# Interface replacements in a minibinder against a DUF721 protein

The target was a DUF721 domain-containing protein from Spirochaetota.

Target sequence: MASDKKPRLSKSDDPLHGKDVLDIVLKTLDVDLGEPRYGLAASWAEIVGPELYLHVKVVDIQHESLVLRADHPSWANLVLLQKKRIIKAIQNRYPSLGITTLHVLGA

Starting binder: SPEKIKKELKEREVTEEDLEEIFNELAKNPEFQELMNQPFLRRIARRRARRAFGIFRKYSPPSLKFSREERKKDLKEVLYELFKRQVKALKANQ

Modelled complex:
């Protein structure tokens, strides 16, 4: 029996071991880790500061909008007082996203 | 018989329910808290886990060589390393 005679599979009939699938997964999905929206979410604590970060989380980033959720109306008000600073910081660090609006979903 | 083999392979299928169970287990791991505590990042992590599951099923379909539990363990290891990479990328962007 020289080489594998089965018409469908490349070199072996055996399915890949899960660890070999890991390499395929990482190569396939690795590019997504550099996306600017991921970077903005990753930098959120740095942008708003540690106090606001505890109470205001990023929910969505699409088009020109950053959507946030606050765990209390007072924290929603506080982050909105800083809206101009936050949008400017985002535009400086992630200009390709084109963020111009902040939406805060309240408690 | 061919029918018996088909039934055995079907019983060895790693399912979407298995994926959700594994995802929820990993989401409770403190190592991944930073990834899971922001709704946006958690949604991305879930989407990536579903894509990884699709790749896993394509390249590691059920077979008589590996038990369902061995394949579930393999999937969990794949997702664990994927989450580790995401946390590493998250920290690199801070």
């Amino acid at each position: 029996m020289a080489s594998d005679k089965k018409p469908r599979l490349s070199k072996s009939d055996d399915p890949l071991h899960g660890k070999d699938v890991l390499d395929i997964v990482l190569k396939t999905l690795d590019v997504d880790l550099g996306e600017p929206r991921y970077g903005l979410a990753a930098s959120w604590a740095e942008i708003v500061g540690p106090e606001l970060y505890l109470h205001v989380k990023v929910v969505d980033i699409q088009h020109e909008s950053l959507v946030l959720r606050a765990d209390h109306p007072s924290w929603a008000n506080l982050v909105l007082l800083q809206k101009k600073r936050i949008i400017k910081a985002i535009q400086n660090r992630y200009p390709s996203l084109g963020i111009t609006t902040l939406h805060v979903l309240g408690a | 018989s061919p029918e018996k083999i088909k039934k055995e392979l079907k019983e060895r299928e790693v399912t979407e329910e298995d994926l959700e169970e594994i995802f929820n287990e990993l989401a409770k791991n403190p190592e991944f808290q930073e990834l899971m505590n922001q709704p946006f990042l958690r949604r991305i992590a879930r989407r990536r886990a579903r894509r990884a599951f699709g790749i896993f099923r394509k390249y590691s379909p059920p077979s008589l060589k590996f038990s369902r539990e061995e394949r579930k363990k393999d999937l969990k290891e794949v997702l664990y390393e994927l989450f580790k990479r995401q946390v590493k990328a998250l920290k690199a962007n801070q």

All structures and binding outcomes here came from computation rather than experiment.

## 1. p.Pro39Ala and p.Gln94Asp

In the starting binder, the first baseline, Pro39 of helix 4 lay against target Lys57, and the terminal Gln94 hydrogen-bonded to the backbone of target Ala42. With alanine and aspartate in their places, the mutant ranked far lower. No reliable binding pose emerged. Lost proline rigidity or the added negative charge could have been responsible.

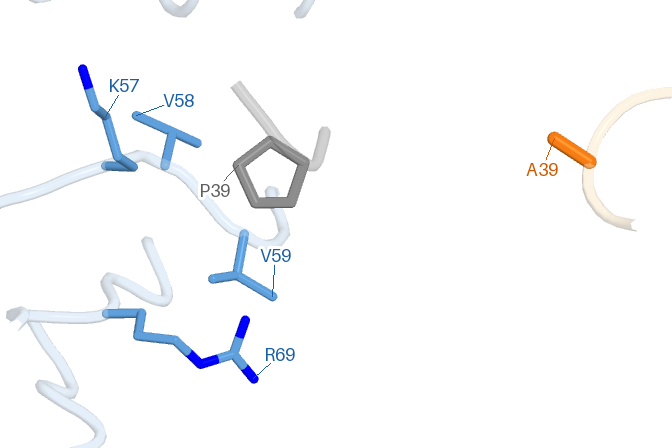
Replacement p.Pro39Ala is overlaid on the baseline pose, with the old side chain gray, the new one orange, and target Lys57, Val58, Val59 and Arg69 blue. These views use one predicted model apiece and draw its polar contacts as dashes; the text goes by what most predictions agree on, which may be fewer bonds.

## 2. p.Pro39Leu and p.Arg51Tyr

Leucine replaced binder Pro39, beside target Lys57, while tyrosine replaced Arg51, which formed a salt bridge from helix 4 to target Asp32. This pair ranked far below the baseline. The binder could not be placed with confidence, so no contacts were available to assign the loss to either replacement.

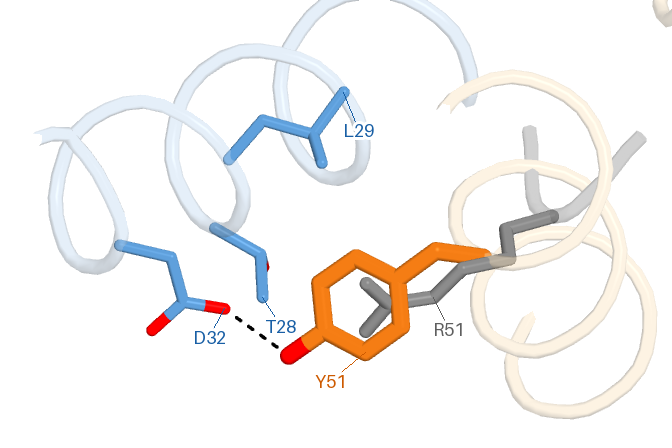
Replacement p.Arg51Tyr is shown with target Thr28, Leu29 and Asp32.

## 3. p.Phe40Leu

Binder Phe40, in helix 4, touched target Arg37, Ala41 and the strand from Val58 to Ile61. A leucine here ranked about level with the baseline and was not kept. It retained the backbone hydrogen bond to target Val58 and packed against Val58, Val59 and Asp60. Binder Ile44 picked up target Arg37, perhaps compensating for the smaller side chain.

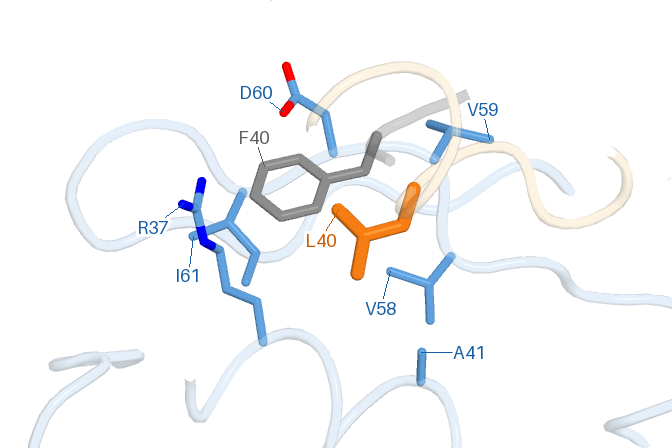
Replacement p.Phe40Leu appears among target Arg37, Ala41 and Val58 to Ile61.

## 4. p.Gln38His and p.Ala52Ser

The binder's loop residue Gln38 hydrogen-bonded to the backbone of target Ala41 and touched Tyr53, while Ala52 in binder helix 4 met target Val25. Changing them to histidine and serine ranked far lower, leaving no dependable pose. Histidine may have failed to reproduce glutamine's hydrogen bond, or serine's hydroxyl may have suited the nonpolar valine poorly.

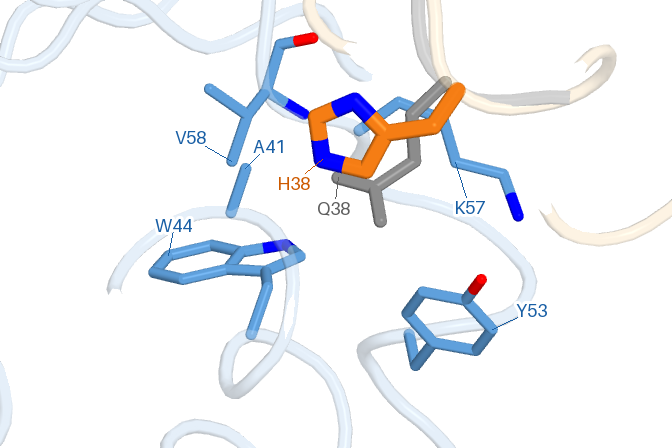
Replacement p.Gln38His is overlaid on the baseline pose near target Ala41, Trp44 and Tyr53.

## 5. p.Asp74His

Asp74, in binder helix 5, rested on target Gly18 and hydrogen-bonded to its backbone. Histidine left the ranking essentially unchanged and was not adopted. It kept the packing without the hydrogen bond, suggesting that this bond contributed little.

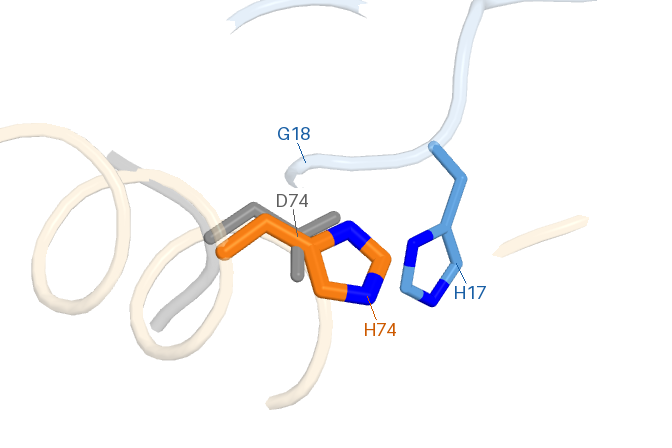
Replacement p.Asp74His is drawn beside target His17 and Gly18.

## 6. p.Arg48Gln

From binder helix 4, Arg48 reached target Leu29, Asp32, Leu33 and Tyr38, and hydrogen-bonded to the Asp32 backbone. The glutamine mutant ranked about the same, so arginine stayed. Gln48 only grazed target Leu29, which implied that arginine's extensive contacts were worth less than they appeared.

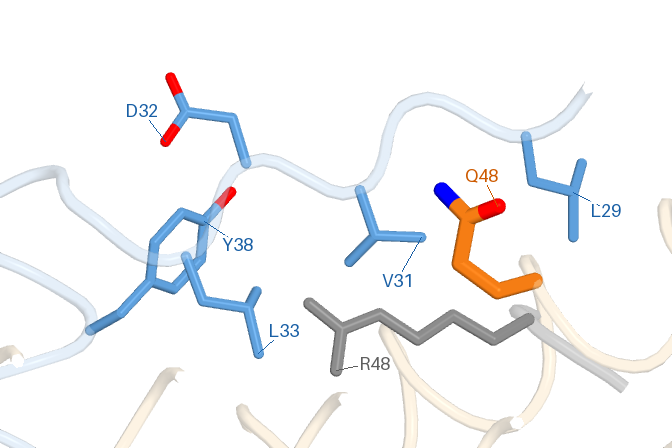
Replacement p.Arg48Gln is shown with target Leu29, Asp32, Leu33 and Tyr38.

## 7. p.Gln86Asn

Binder Gln86, in helix 5, hydrogen-bonded through its backbone to target Tyr38. Shortening it to asparagine made no real difference to the ranking, and the baseline stood. The bond persisted, presumably because it did not depend on the side chain.

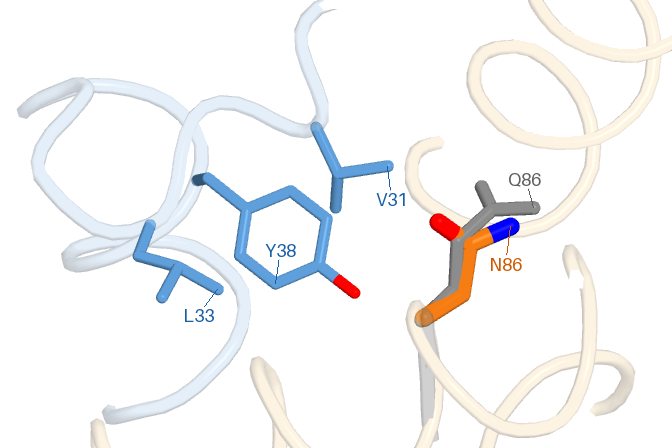
Replacement p.Gln86Asn appears with target Val31, Leu33 and Tyr38.

## 8. p.Pro39Trp and p.Arg43Asn

In binder helix 4, Pro39 touched target Lys57, and Arg43 made a salt bridge to target Asp60 and a hydrogen bond to the Val59 backbone. With tryptophan and asparagine there, the mutant ranked far lower. Its pose was uncertain. Every Pro39 mutant ended this way, hinting that proline shaped this end of the helix, although each carried a second replacement.

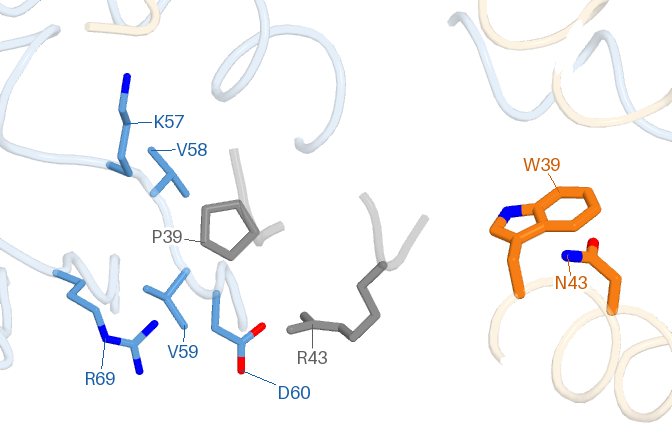
Replacements p.Pro39Trp and p.Arg43Asn are overlaid on the baseline pose beside target Lys57 to Asp60 and Arg69.

## 9. p.Phe66Arg

Phe66, in a binder loop, lay against target Pro15 and His17. Its replacement by arginine ranked higher and became the baseline. Arg66 made no persistent target contact, binder Tyr59 and Ser60 lost hydrogen bonds to target Leu16, and binder Arg85 gained packing against target Leu29. These contacts did not readily explain the improvement.

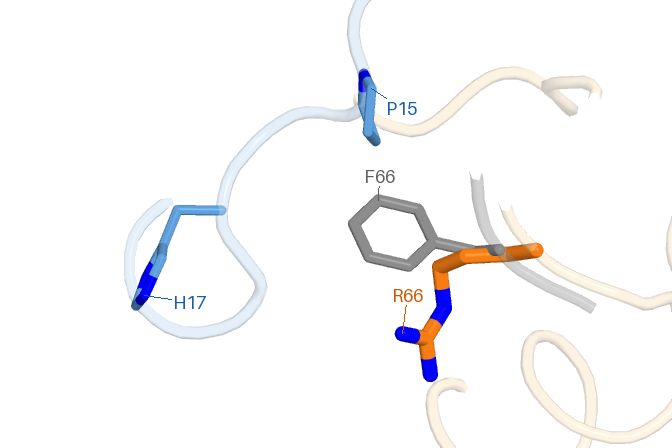
Replacement p.Phe66Arg is drawn with target Pro15 and His17.

## 10. p.Phe40Leu

Leucine again replaced binder Phe40, which still touched target Arg37, Ala41 and Val58 to Ile61, now with Arg66 present. The mutant ranked lower. Leu40 made the same contacts as before, but the pose shifted and binder Gln38 lost its hold on target Ala41 and Tyr53. The larger ring probably helped seat the binder, to a degree that depended on the remaining sequence.

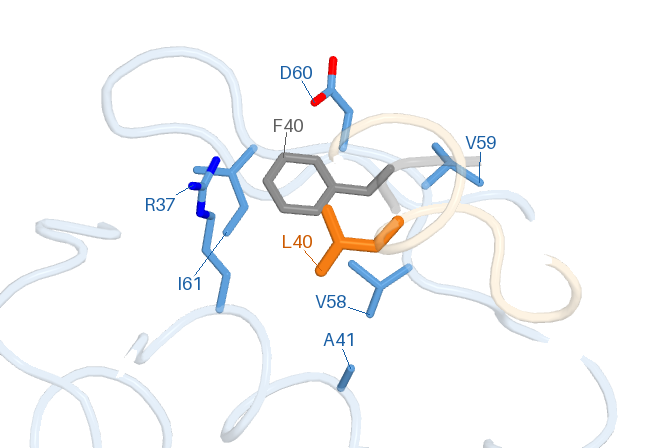
Replacement p.Phe40Leu is shown against target Arg37, Ala41 and Val58 to Ile61.

## 11. p.Arg48Tyr

In this baseline, binder Arg48 touched target Leu29 and Tyr38 and formed a salt bridge with Asp32. Tyrosine ranked higher and was carried forward. It packed against target Val31 and hydrogen-bonded to the backbones of Asp30 and Asp32. The binder also shifted, bringing its Asn37 to target Tyr53 and its Gln38 to target Val58. A rigid ring tipped with a hydroxyl seemed to suit this target loop better than flexible arginine or glutamine.

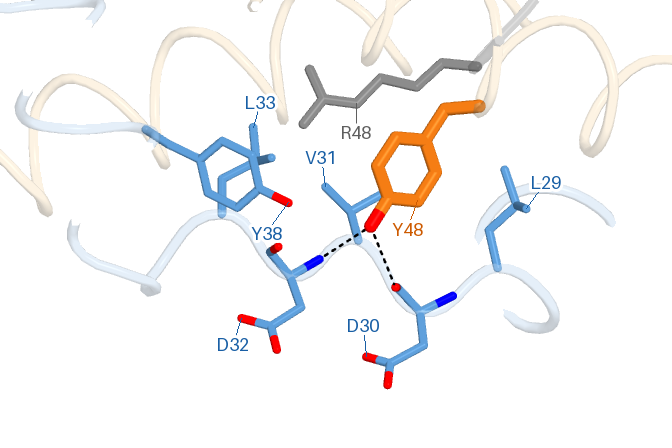
Replacement p.Arg48Tyr appears beside target Leu29 to Leu33 and Tyr38.

## 12. p.Asn93Gln

At the end of binder helix 5, Asn93 hydrogen-bonded to the backbone of target Leu33 and touched Gly34. Glutamine ranked on a par with it and was not retained. The longer amide reached the target's Glu35 backbone and Gly39 instead, apparently an even exchange.

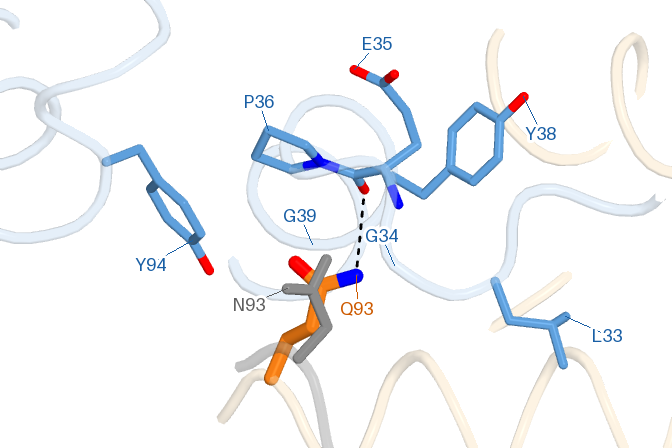
Replacement p.Asn93Gln is shown with target Leu33, Gly34, Glu35 and Gly39.

## 13. p.Asn37His and p.Leu41Pro

Asn37, in binder helix 3, hydrogen-bonded to target Tyr53, while Leu41 in helix 4 covered target Tyr38, Ala41 and Ala42. Histidine and proline together ranked lower. His37 found no lasting partner, Pro41 no longer reached target Ala42, and binder Gln38 lost target Trp44 and Val58. The missing hydrogen bond, proline's constraint on the backbone, or both may have unsettled this segment.

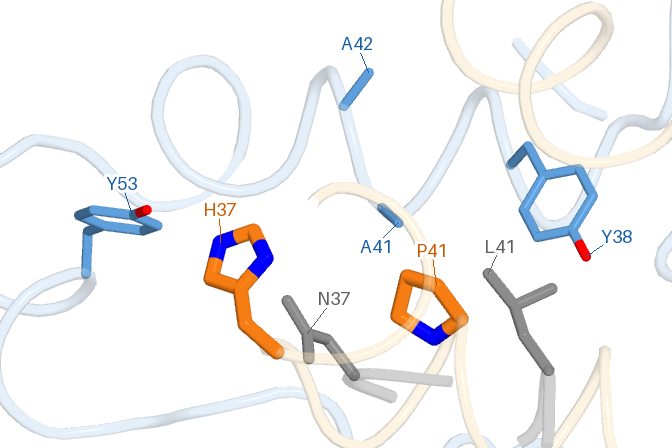
Replacements p.Leu41Pro and p.Asn37His are drawn with target Tyr38, Ala41, Ala42 and Tyr53.

## 14. p.Leu41Lys and p.Lys58Val

Lysine replaced binder Leu41, against target Tyr38, Ala41 and Ala42, and valine replaced binder Lys58, a helix 4 residue without a regular target partner. The result ranked far lower. Lys41 lost target Ala42, Val58 of the binder remained unengaged, and binder Asn37 and Gln38 lost hydrogen bonds. A charge on a nonpolar patch was a plausible cause, though valine's low helix propensity could also have contributed.

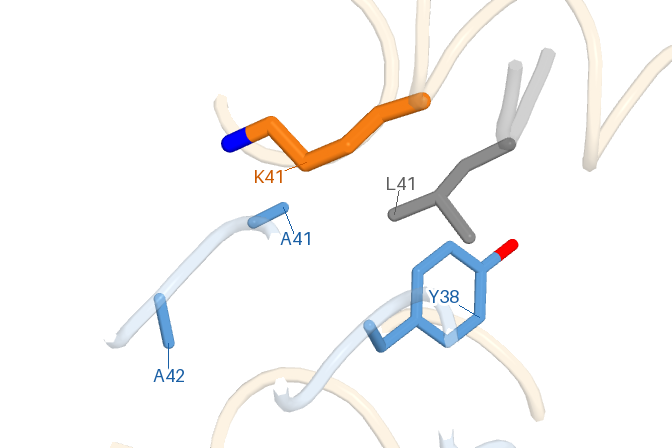
Replacement p.Leu41Lys appears against target Tyr38, Ala41 and Ala42.

## 15. p.Asp74Lys

Binder Asp74 now touched target His17 and Val21 and bonded to the Gly18 backbone. After reversal of its charge with lysine, the mutant ranked much as the baseline did and was set aside. Lys74 had no consistent target contact and the pose moved, further suggesting that this position's contacts were dispensable.

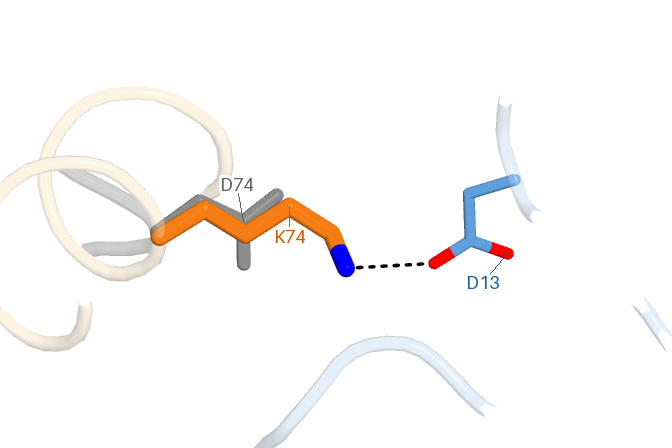
Replacement p.Asp74Lys is shown with target Asp13, with the old binder overlaid on the new pose.

## 16. p.Val78Thr and p.Gln86Met

Along binder helix 5, Val78 met target Leu22 and Val25, and Gln86 met target Leu33. The mutant with threonine and methionine ranked higher, and both replacements entered the baseline. Thr78 kept valine's partners, while Met86 touched target Val31 as well as Leu33. Broader nonpolar packing by methionine was a possible explanation, but neither replacement was tested alone.

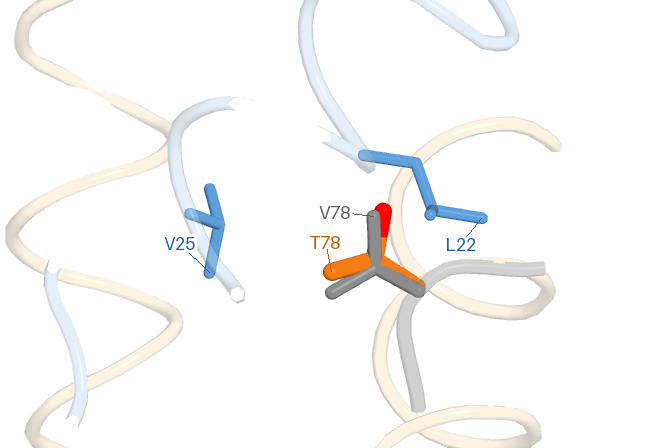
Replacement p.Val78Thr is drawn against target Leu22 and Val25.

## 17. p.Leu82Phe and p.Gln94Lys

Leu82 of binder helix 5 packed against target Leu26 and Leu29, while binder Gln94 touched target Ala42 and bonded to its backbone. Introducing phenylalanine and lysine ranked lower. Phe82 added target Val25, and Lys94 traded the hydrogen bond for a salt bridge to target Glu46. Binder Tyr48, however, lost its bond to target Asp32. The bulkier ring may have disturbed nearby packing, or the salt bridge may have been a poor trade.

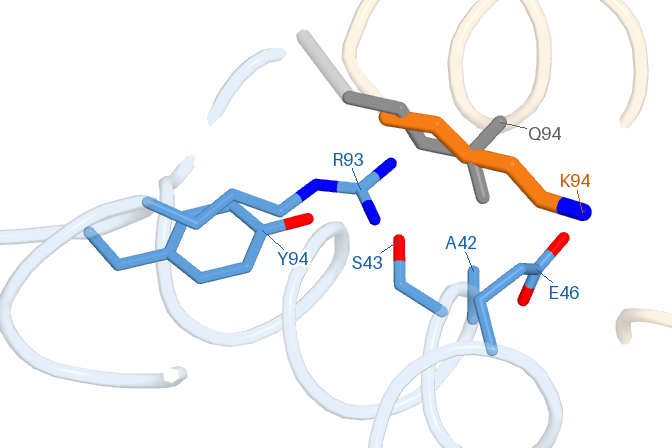
Replacement p.Gln94Lys appears with target Ala42, Ser43 and Glu46.

## 18. p.Asp74Asn

Binder Asp74, lying against target His17 and bonded to the Gly18 backbone, became asparagine. The ranking held about steady, and aspartate remained. Asn74 kept those contacts and added a hydrogen bond to target His17. As with histidine and lysine, removing the negative charge seemed to matter little.

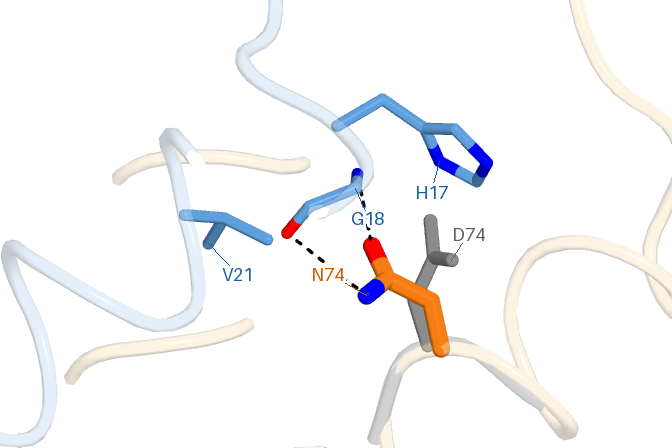
Replacement p.Asp74Asn is shown with target His17, Gly18 and Val21.

## The final design and what the target favored

The best design was mutant 16, which carried p.Arg48Tyr, p.Phe66Arg, p.Val78Thr and p.Gln86Met. It ranked far higher than the starting binder, and its interface was predicted with confidence.

Final binder: SPEKIKKELKEREVTEEDLEEIFNELAKNPEFQELMNQPFLRRIARRYARRAFGIFRKYSPPSLKRSREERKKDLKETLYELFKRMVKALKANQ

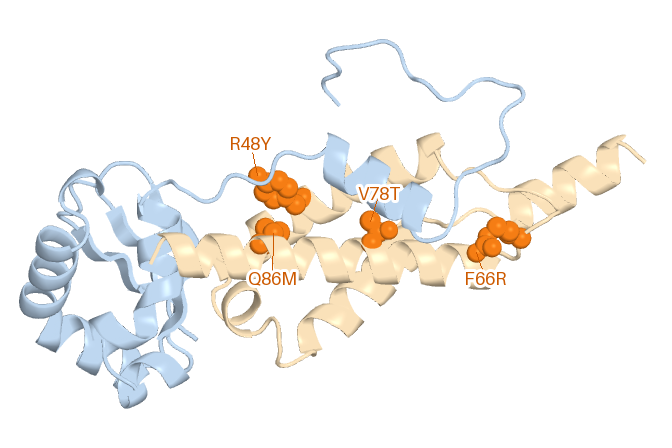
The whole final complex shows the target in pale blue and the binder in pale orange, with side chains that differ from the start as orange spheres.

The predictions favored keeping binder residues 37 to 43 fitted against the target's Lys57 to Ile61 strand and the helix bearing Tyr38, Ala41 and Ala42. That meant an aromatic ring at binder position 40 and, on the weaker evidence of paired replacements, amides at 37 and 38, proline at 39, a nonpolar leucine at 41 and arginine at 43 opposite target Asp60.

At the target's Leu29 to Leu33 loop, they favored tyrosine at binder position 48, which combined packing with hydrogen bonding to the backbone, and methionine at 86, tested together with threonine at 78. Binder Ile55, Phe56, Tyr59 and Leu82 covered the nonpolar face of the adjoining target helix, although the first three were never varied. Arginine was preferred to phenylalanine at binder position 66 for unclear reasons, while 74 tolerated every side chain tried and 93 accepted either amide.

The predictions argued against shrinking binder Phe40, and against pairs that removed Pro39, altered Gln38 and Ala52, put lysine or proline at 41, or enlarged Leu82 while changing Gln94. An extra hydrogen bond or salt bridge did not guarantee better predicted binding.